Antibody Fv variants against mouse RNA-binding protein 12B-A

Target, from RNA-binding protein 12B-A (Rbm12b1): FYVHLKNLSLNTNKRDLRNLFRDTDLTNDQIKFVYKDERRTRYAFVMFKNQKDYNTALGLHKTVLQYRPVLIDPVSR

Starting Fv: VH: QVQLVQSGAEVKKPGASVKVSCKGSGYEFTDYPMFWVRQAPGQRLEWIGEINPFSGMTKYNQKFKGRVTLTVDISASTAYMELSSLRSEDTAVYYCARDEGYYDAFDIWGQGTLVTVSS VL: DVVMTQSPLSLPVTPGEPASISCRSSQSLVYSDDNTYLNWYLQKPGQSPQLLIYGVSNRFSGVPDRFSGSGSGTDFTLKISRVEAEDVGVYYCMQGTRTPRTFGQGTKVEIK

Backbone model:
Amino acid sequence: FYVHLKNLSLNTNKRDLRNLFRDTDLTNDQIKFVYKDERRTRYAFVMFKNQKDYNTALGLHKTVLQYRPVLIDPVSR
Amino acid sequence: QVQLVQSGAEVKKPGASVKVSCKGSGYEFTDYPMFWVRQAPGQRLEWIGEINPFSGMTKYNQKFKGRVTLTVDISASTAYMELSSLRSEDTAVYYCARDEGYYDAFDIWGQGTLVTVSS
Amino acid sequence: DVVMTQSPLSLPVTPGEPASISCRSSQSLVYSDDNTYLNWYLQKPGQSPQLLIYGVSNRFSGVPDRFSGSGSGTDFTLKISRVEAEDVGVYYCMQGTRTPRTFGQGTKVEIK
């Protein structure tokens, strides 16, 4: 169960994402920031272990994090 | 009111150094990488390098490696480009620009700083 | 370095007519994330460059819809459906896929 996070602040870290998804059982190894040329992008992938947490995460679509609405889209893997 | 304001024109002799400043306003300075580009008279735009204001991580065009240093002062929301060992072919307009953070697209540009290198 | 080649280098146009600018890269601009880092800028006389199109075909905020981008791989096109007097200047394509980032030579669009 993967979601694609978009429009992240480049300052967002894994702790910020755990706090955003605080109603889920999320650990750092489930979070992957996307890099280009060793530089952070505004994208990340987050894996959820169950459907409940995945649906909870999709429901936070457009939640503001660090002054930016985070876009949360489903990803098939 | 997002803008980048650069320091004024400079005249330098060969072998000297120049430091151009670029002050960002109207946005979260550390959320956007800053890149530097130059345009010599009659020449195409040339990418010099970039800096992430949050981490301080830099990338340089190999052409300028060893002569260019990019730095930031976060408290002043200001980026700096220093170019050393100036030559006449370094005469150009130097731009800072903000990277929007996804497509390496430079969405806000400074007004440019003319650096003239002449003996 | 990825070489960016624009055609034509000079493009005199009549207001109200369409214009088309070609940009070719010496290597594919598709990155390992499947994105294509090809952007277009306009530098109006006496001004700094301004972003028009990013990621091949996405218009930047505030850019009129008479501007459109297309292409893939190594071949890209910027089109202006109806040129206006304010569209004069030098148009540059730029690739962000590989370091160093590189620009085309520019295409000077002017009213004839």

The site was mostly loops: target Asn7, Ser9, Leu10 and Asn11, and a highly charged stretch from Lys36 to Arg42, with Tyr43 and Arg68 on strands. Heavy-chain carboxylates paired with its basic residues, while light-chain tyrosines lay against target Lys36. Numbering is sequential along each chain. All structures and outcomes here were computed rather than measured, and real binding may differ.

In trial 1, incorporating heavy-chain F35N/E50Y with light-chain Y37W was predicted to reduce affinity. Heavy-chain Glu50 had formed a salt bridge with target Arg39, light-chain Tyr37 had rested against target Lys36, and heavy-chain Phe35 had made no consistent contact. The variant could not be placed reliably, so the lost charge pair was only a plausible cause. The starting design remained the incumbent.

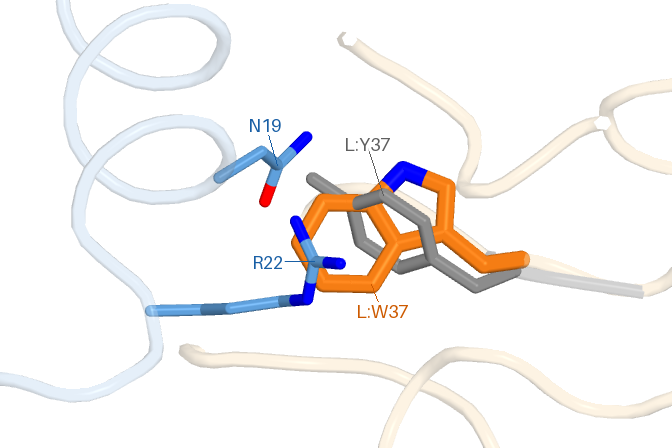
Light-chain Y37W with target Asn19 and Arg22, the old binder laid onto the new pose, showing the old side chain in gray, the new in orange and target residues in blue. Each close-up shows one of several predicted models, with close polar atoms joined by dashes; the description keeps to bonds found in a majority of the models.

Trial 2 logged heavy-chain K59Y/E100Q with light-chain T97Q, and predicted affinity was maintained. Heavy-chain Lys59 had hydrogen-bonded to the backbone of target Asp37, and light-chain Thr97 had only grazed the target. Heavy-chain Glu100 had bonded to target Arg42 through its own backbone, which glutamine could also do, but the new pose was too uncertain to confirm this. The incumbent stayed.

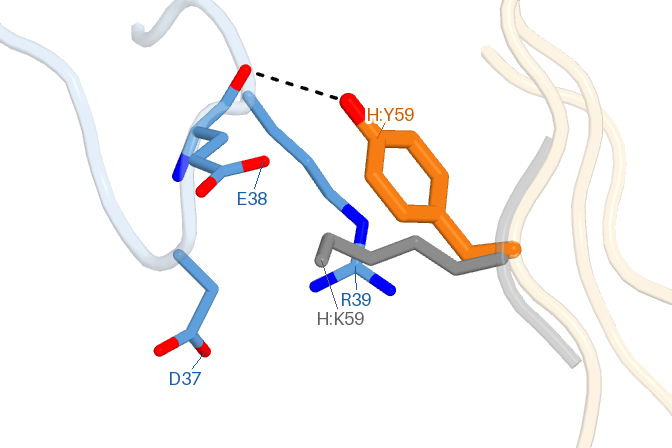
Heavy-chain K59Y with target Asp37, Glu38 and Arg39.

As a variant of the incumbent, heavy-chain F35H with light-chain T99Y/R101Y was a stronger predicted binder in trial 3. Light-chain Arg101 in CDR-L3 had paired with target Asp37 but sat near the positive Lys36 and Arg39; Tyr101 instead hydrogen-bonded to Lys36. Light-chain Tyr99 packed against target Asp37, which threonine had only brushed, and heavy-chain His35 made no lasting contact. Relief of charge repulsion was a reasonable explanation, though no substitution was tested alone. All three were carried forward.

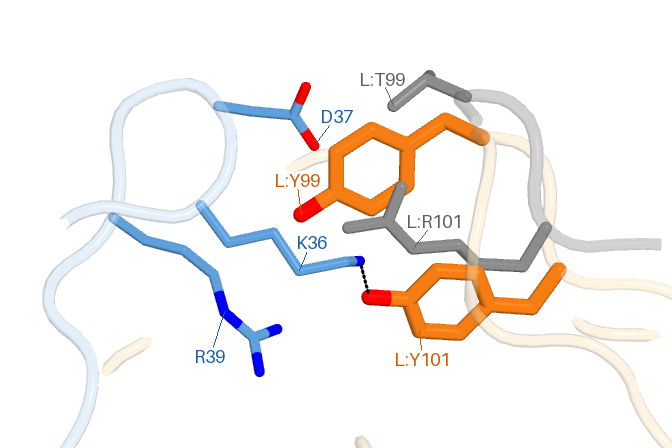
Light-chain T99Y/R101Y with target Lys36, Asp37 and Arg39.

Trial 4 assessed heavy-chain Y32R, which was modelled to bind far less strongly than the incumbent. Tyr32 in CDR-H1 had hydrogen-bonded to target Arg68. No dependable pose emerged, but arginine probably gave up that bond and brought a positive charge toward an already basic patch. Tyr32 was retained.

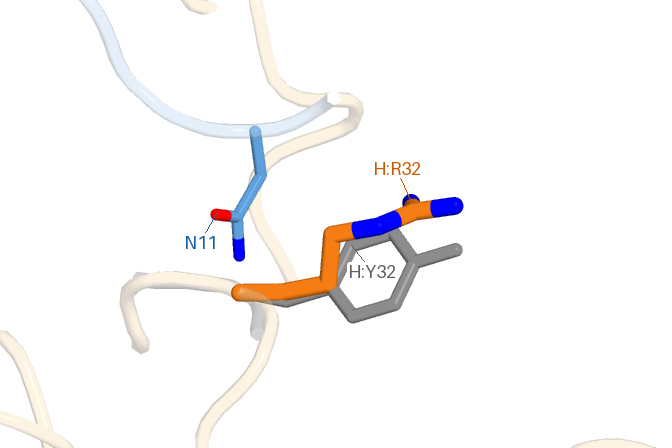
Heavy-chain Y32R with target Asn11, the old binder laid onto the new pose.

Under heavy-chain H35F with light-chain T97S/Y99T, in trial 5, predicted affinity went down sharply. Light-chain Tyr99 had lain against target Asp37, while the other two positions had made little or no contact. The new geometry was unresolved, and the old contacts did not explain so large a drop. Light-chain Tyr101 was still present, suggesting that its value depended on its neighbours. The variant was dropped.

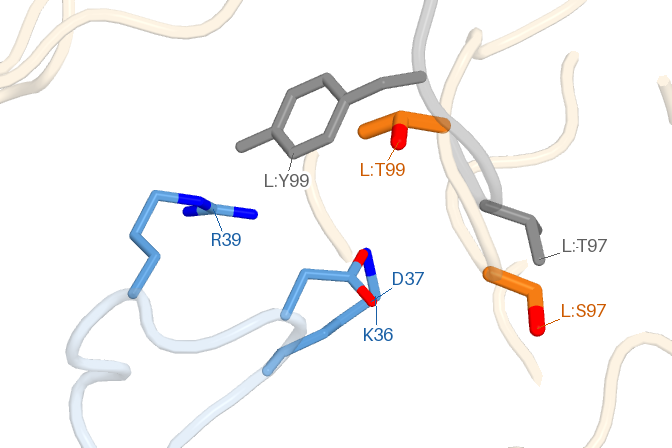
Light-chain T97S/Y99T with target Lys36, Asp37 and Arg39.

In trial 6, incorporating heavy-chain P33Y was predicted to boost affinity greatly. Pro33 in CDR-H1 had touched only target Leu10. Tyrosine kept that contact, packed against target Arg39 and hydrogen-bonded to the backbone of Arg40. Its long, hydroxyl-tipped side chain apparently bridged the two target loops, outweighing losses elsewhere that included light-chain Tyr99's packing on target Asp37. This variant became the incumbent.

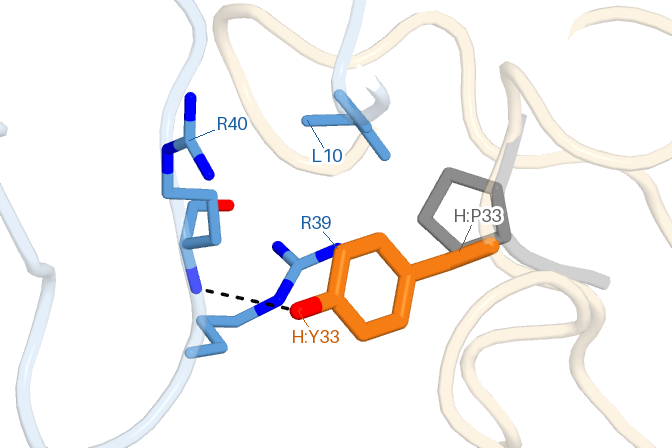
Heavy-chain P33Y with target Leu10, Arg39 and Arg40.

Trial 7 logged heavy-chain T30N/D104G, with computed affinity about the same. Asn30 preserved threonine's hydrogen bond to target Asn11, while Gly104 in CDR-H3 gave up salt bridges to target Lys36 and Arg39. New interactions may have compensated: heavy-chain Lys59 paired with target Glu38, and the backbone of light-chain Thr97 bonded to target Lys36. Neither substitution was kept.

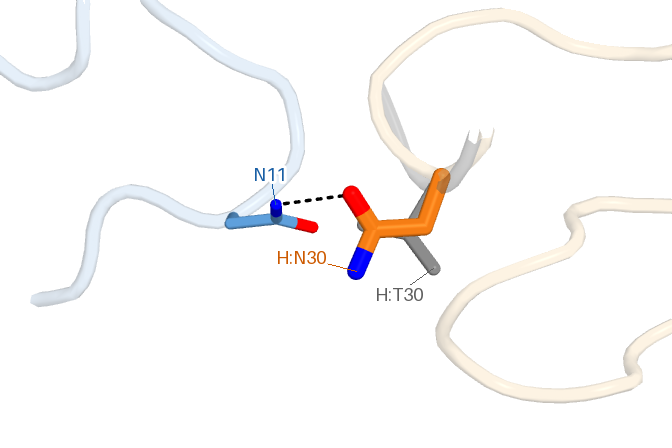
Heavy-chain T30N with target Asn11.

As a variant of the incumbent, heavy-chain D31S/M57R was a weaker predicted binder in trial 8. Ser31 kept hydrogen bonds to target Ser9 and Arg42 but lost aspartate's salt bridges to Arg42 and Arg68 and its bond to the Leu10 backbone. Arg57 paired with target Glu38, where methionine had made no stable contact. The new charge pair seemingly did not repay the loss of a well-connected carboxylate, and the incumbent stood.

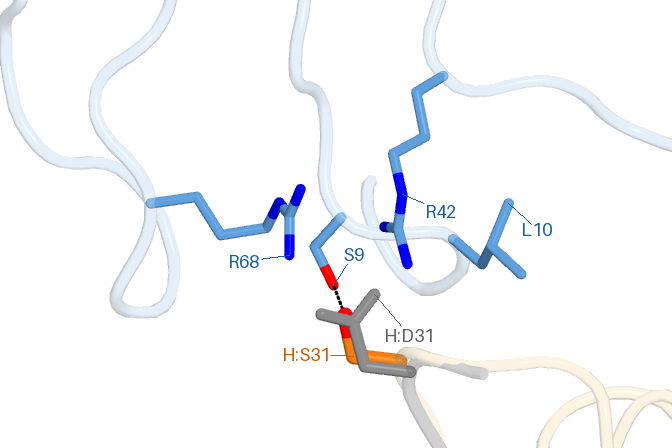
Heavy-chain D31S with target Ser9, Leu10, Arg42 and Arg68.

Trial 9 assessed heavy-chain F54S/M57W, which was modelled to bind more strongly than the incumbent. In CDR-H2, Phe54 had packed against target Asn11, whereas Ser54 only skimmed Leu10 and Asn11. Trp57 engaged target Glu38 and Arg39, plausibly because a broad indole ring can cover the aliphatic parts of long charged side chains. The two effects were not separated, and both substitutions were carried forward.

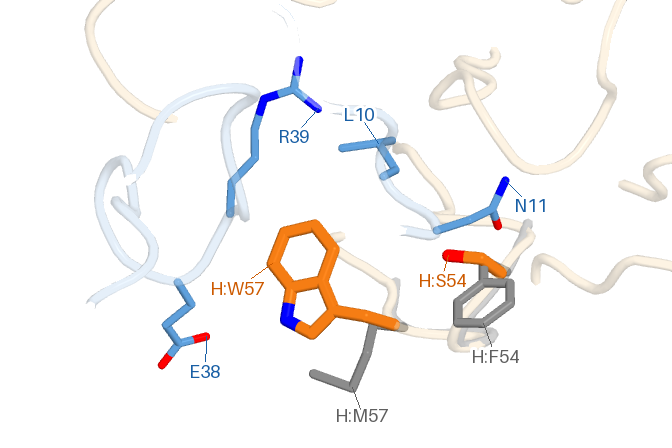
Heavy-chain F54S/M57W with target Leu10, Asn11, Glu38 and Arg39.

Under light-chain Y37Q, in trial 10, expected affinity fell steeply. Glutamine in CDR-L1 hydrogen-bonded to target Lys36 where tyrosine had packed against it, and light-chain Tyr31 lost its own packing on that lysine. This single substitution suggested that Lys36 was better served by aromatic walls than by another polar partner. Tyr37 stayed.

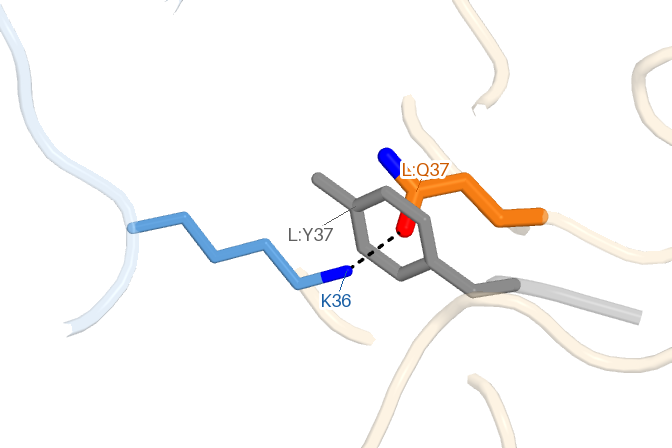
Light-chain Y37Q with target Lys36.

In trial 11, incorporating heavy-chain S54F with light-chain Y37W was predicted to reduce affinity greatly. Phe54 regained its packing on target Asn11, and Trp37 still lay against target Lys36. However, light-chain Tyr31 lost its bond to the target Asp37 backbone, and some heavy-chain packing on target Arg42 and Arg68 disappeared. The bulkier rings may have shifted the fit, though neither could be blamed alone. The incumbent was unchanged.

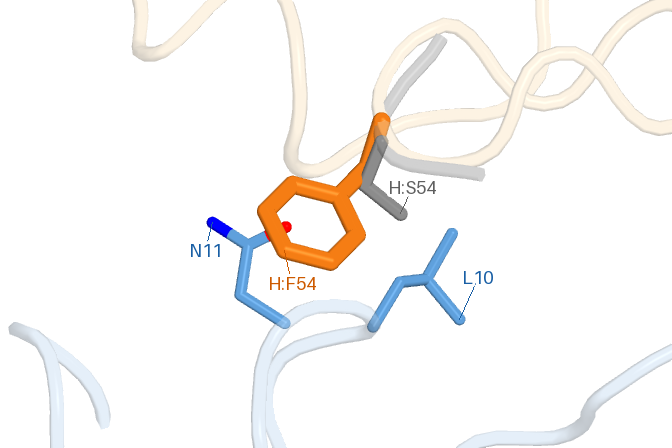
Heavy-chain S54F with target Leu10 and Asn11.

Trial 12 logged heavy-chain N52W with light-chain Y31E, and predicted affinity worsened severely. Light-chain Tyr31 had packed against target Lys36 and Asp37 and hydrogen-bonded to the latter; glutamate hardly reached Lys36 and may have been repelled by Asp37. Heavy-chain Trp52 packed against target Leu10 and Arg40, where asparagine had made only a glancing contact with Leu10. That added surface either failed to compensate or carried its own cost. Both were discarded.

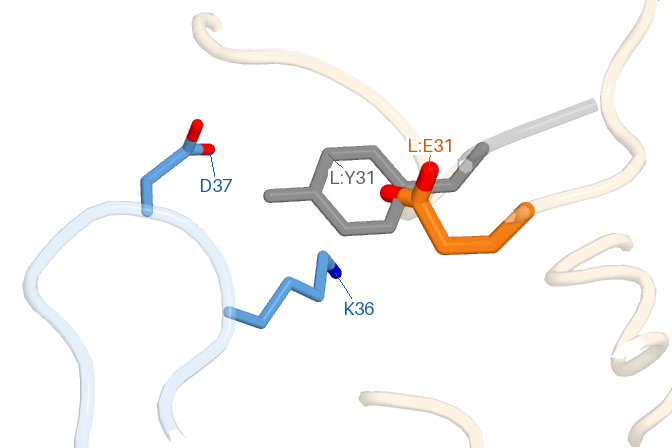
Light-chain Y31E with target Lys36 and Asp37.

As a variant of the incumbent, heavy-chain T30L was predicted in trial 13 to bind about equally well. Leucine exchanged threonine's hydrogen bond to target Asn11 for packing, and heavy-chain Ser54 took up a hydrogen bond to Asn11, which may have evened the trade. Thr30 was kept.

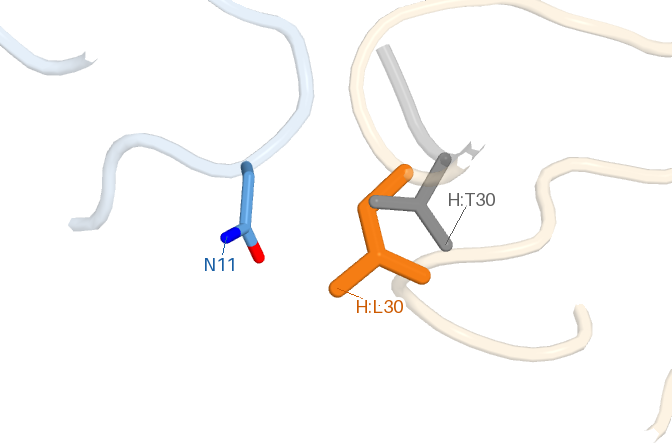
Heavy-chain T30L with target Asn11.

Under heavy-chain Y33M/S54F, in trial 14, computed affinity went far down. Met33 still packed against target Leu10 and Arg39 but lacked tyrosine's hydrogen bond to the Arg40 backbone. Phe54 again met target Asn11, and light-chain Tyr31 lost part of its hold on target Asp37. The missing hydroxyl was a likely contributor, but Phe54, also present in trial 11, may have shared responsibility. Neither was adopted.

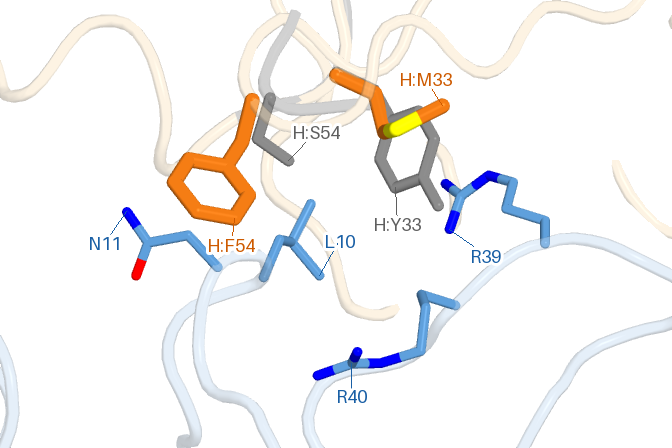
Heavy-chain Y33M/S54F with target Leu10, Asn11, Arg39 and Arg40.

The best design overall came from trial 9 and carried heavy-chain P33Y/F35H/F54S/M57W with light-chain T99Y/R101Y. It was predicted to bind far more strongly than the start, with moderate confidence in the modelled interface.

Final Fv: VH: QVQLVQSGAEVKKPGASVKVSCKGSGYEFTDYYMHWVRQAPGQRLEWIGEINPSSGWTKYNQKFKGRVTLTVDISASTAYMELSSLRSEDTAVYYCARDEGYYDAFDIWGQGTLVTVSS VL: DVVMTQSPLSLPVTPGEPASISCRSSQSLVYSDDNTYLNWYLQKPGQSPQLLIYGVSNRFSGVPDRFSGSGSGTDFTLKISRVEAEDVGVYYCMQGTRYPYTFGQGTKVEIK

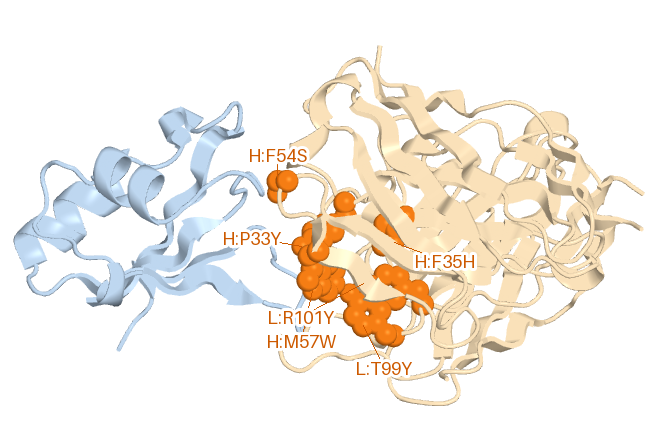
The whole final complex, with the target in pale blue, the binder in pale orange and side chains that differ from the start as orange spheres.

The predictions favored carboxylates facing this target's arginines, with aromatic rings along its charged loop. On the heavy chain, that meant Asp31 against target Arg42 and Arg68, Glu50 and Asp99 against Arg39, and Tyr32 bonded to Arg68. Heavy-chain Tyr33, spanning target Leu10, Arg39 and the Arg40 backbone, gave the clearest single gain. Heavy-chain Trp57, accompanied by a small residue at 54, covered target Glu38 and Arg39, and heavy-chain Tyr102 covered Asn7, Arg42 and Tyr43. On the light chain, the predictions favored Tyr31 and Tyr37 around target Lys36, and tyrosines at 99 and 101 in combination with heavy-chain His35.

Heavy-chain position 30 accepted polar or aliphatic side chains, and heavy-chain Asp104 appeared replaceable in the one combination tried. The predictions argued against positive charge near the target's basic residues and against trading aromatic packing on Lys36 for a polar contact. Less directly, since these came with other substitutions, they disfavored removing heavy-chain Asp31 or Glu50, restoring heavy-chain Phe54, and enlarging light-chain Tyr37 to tryptophan.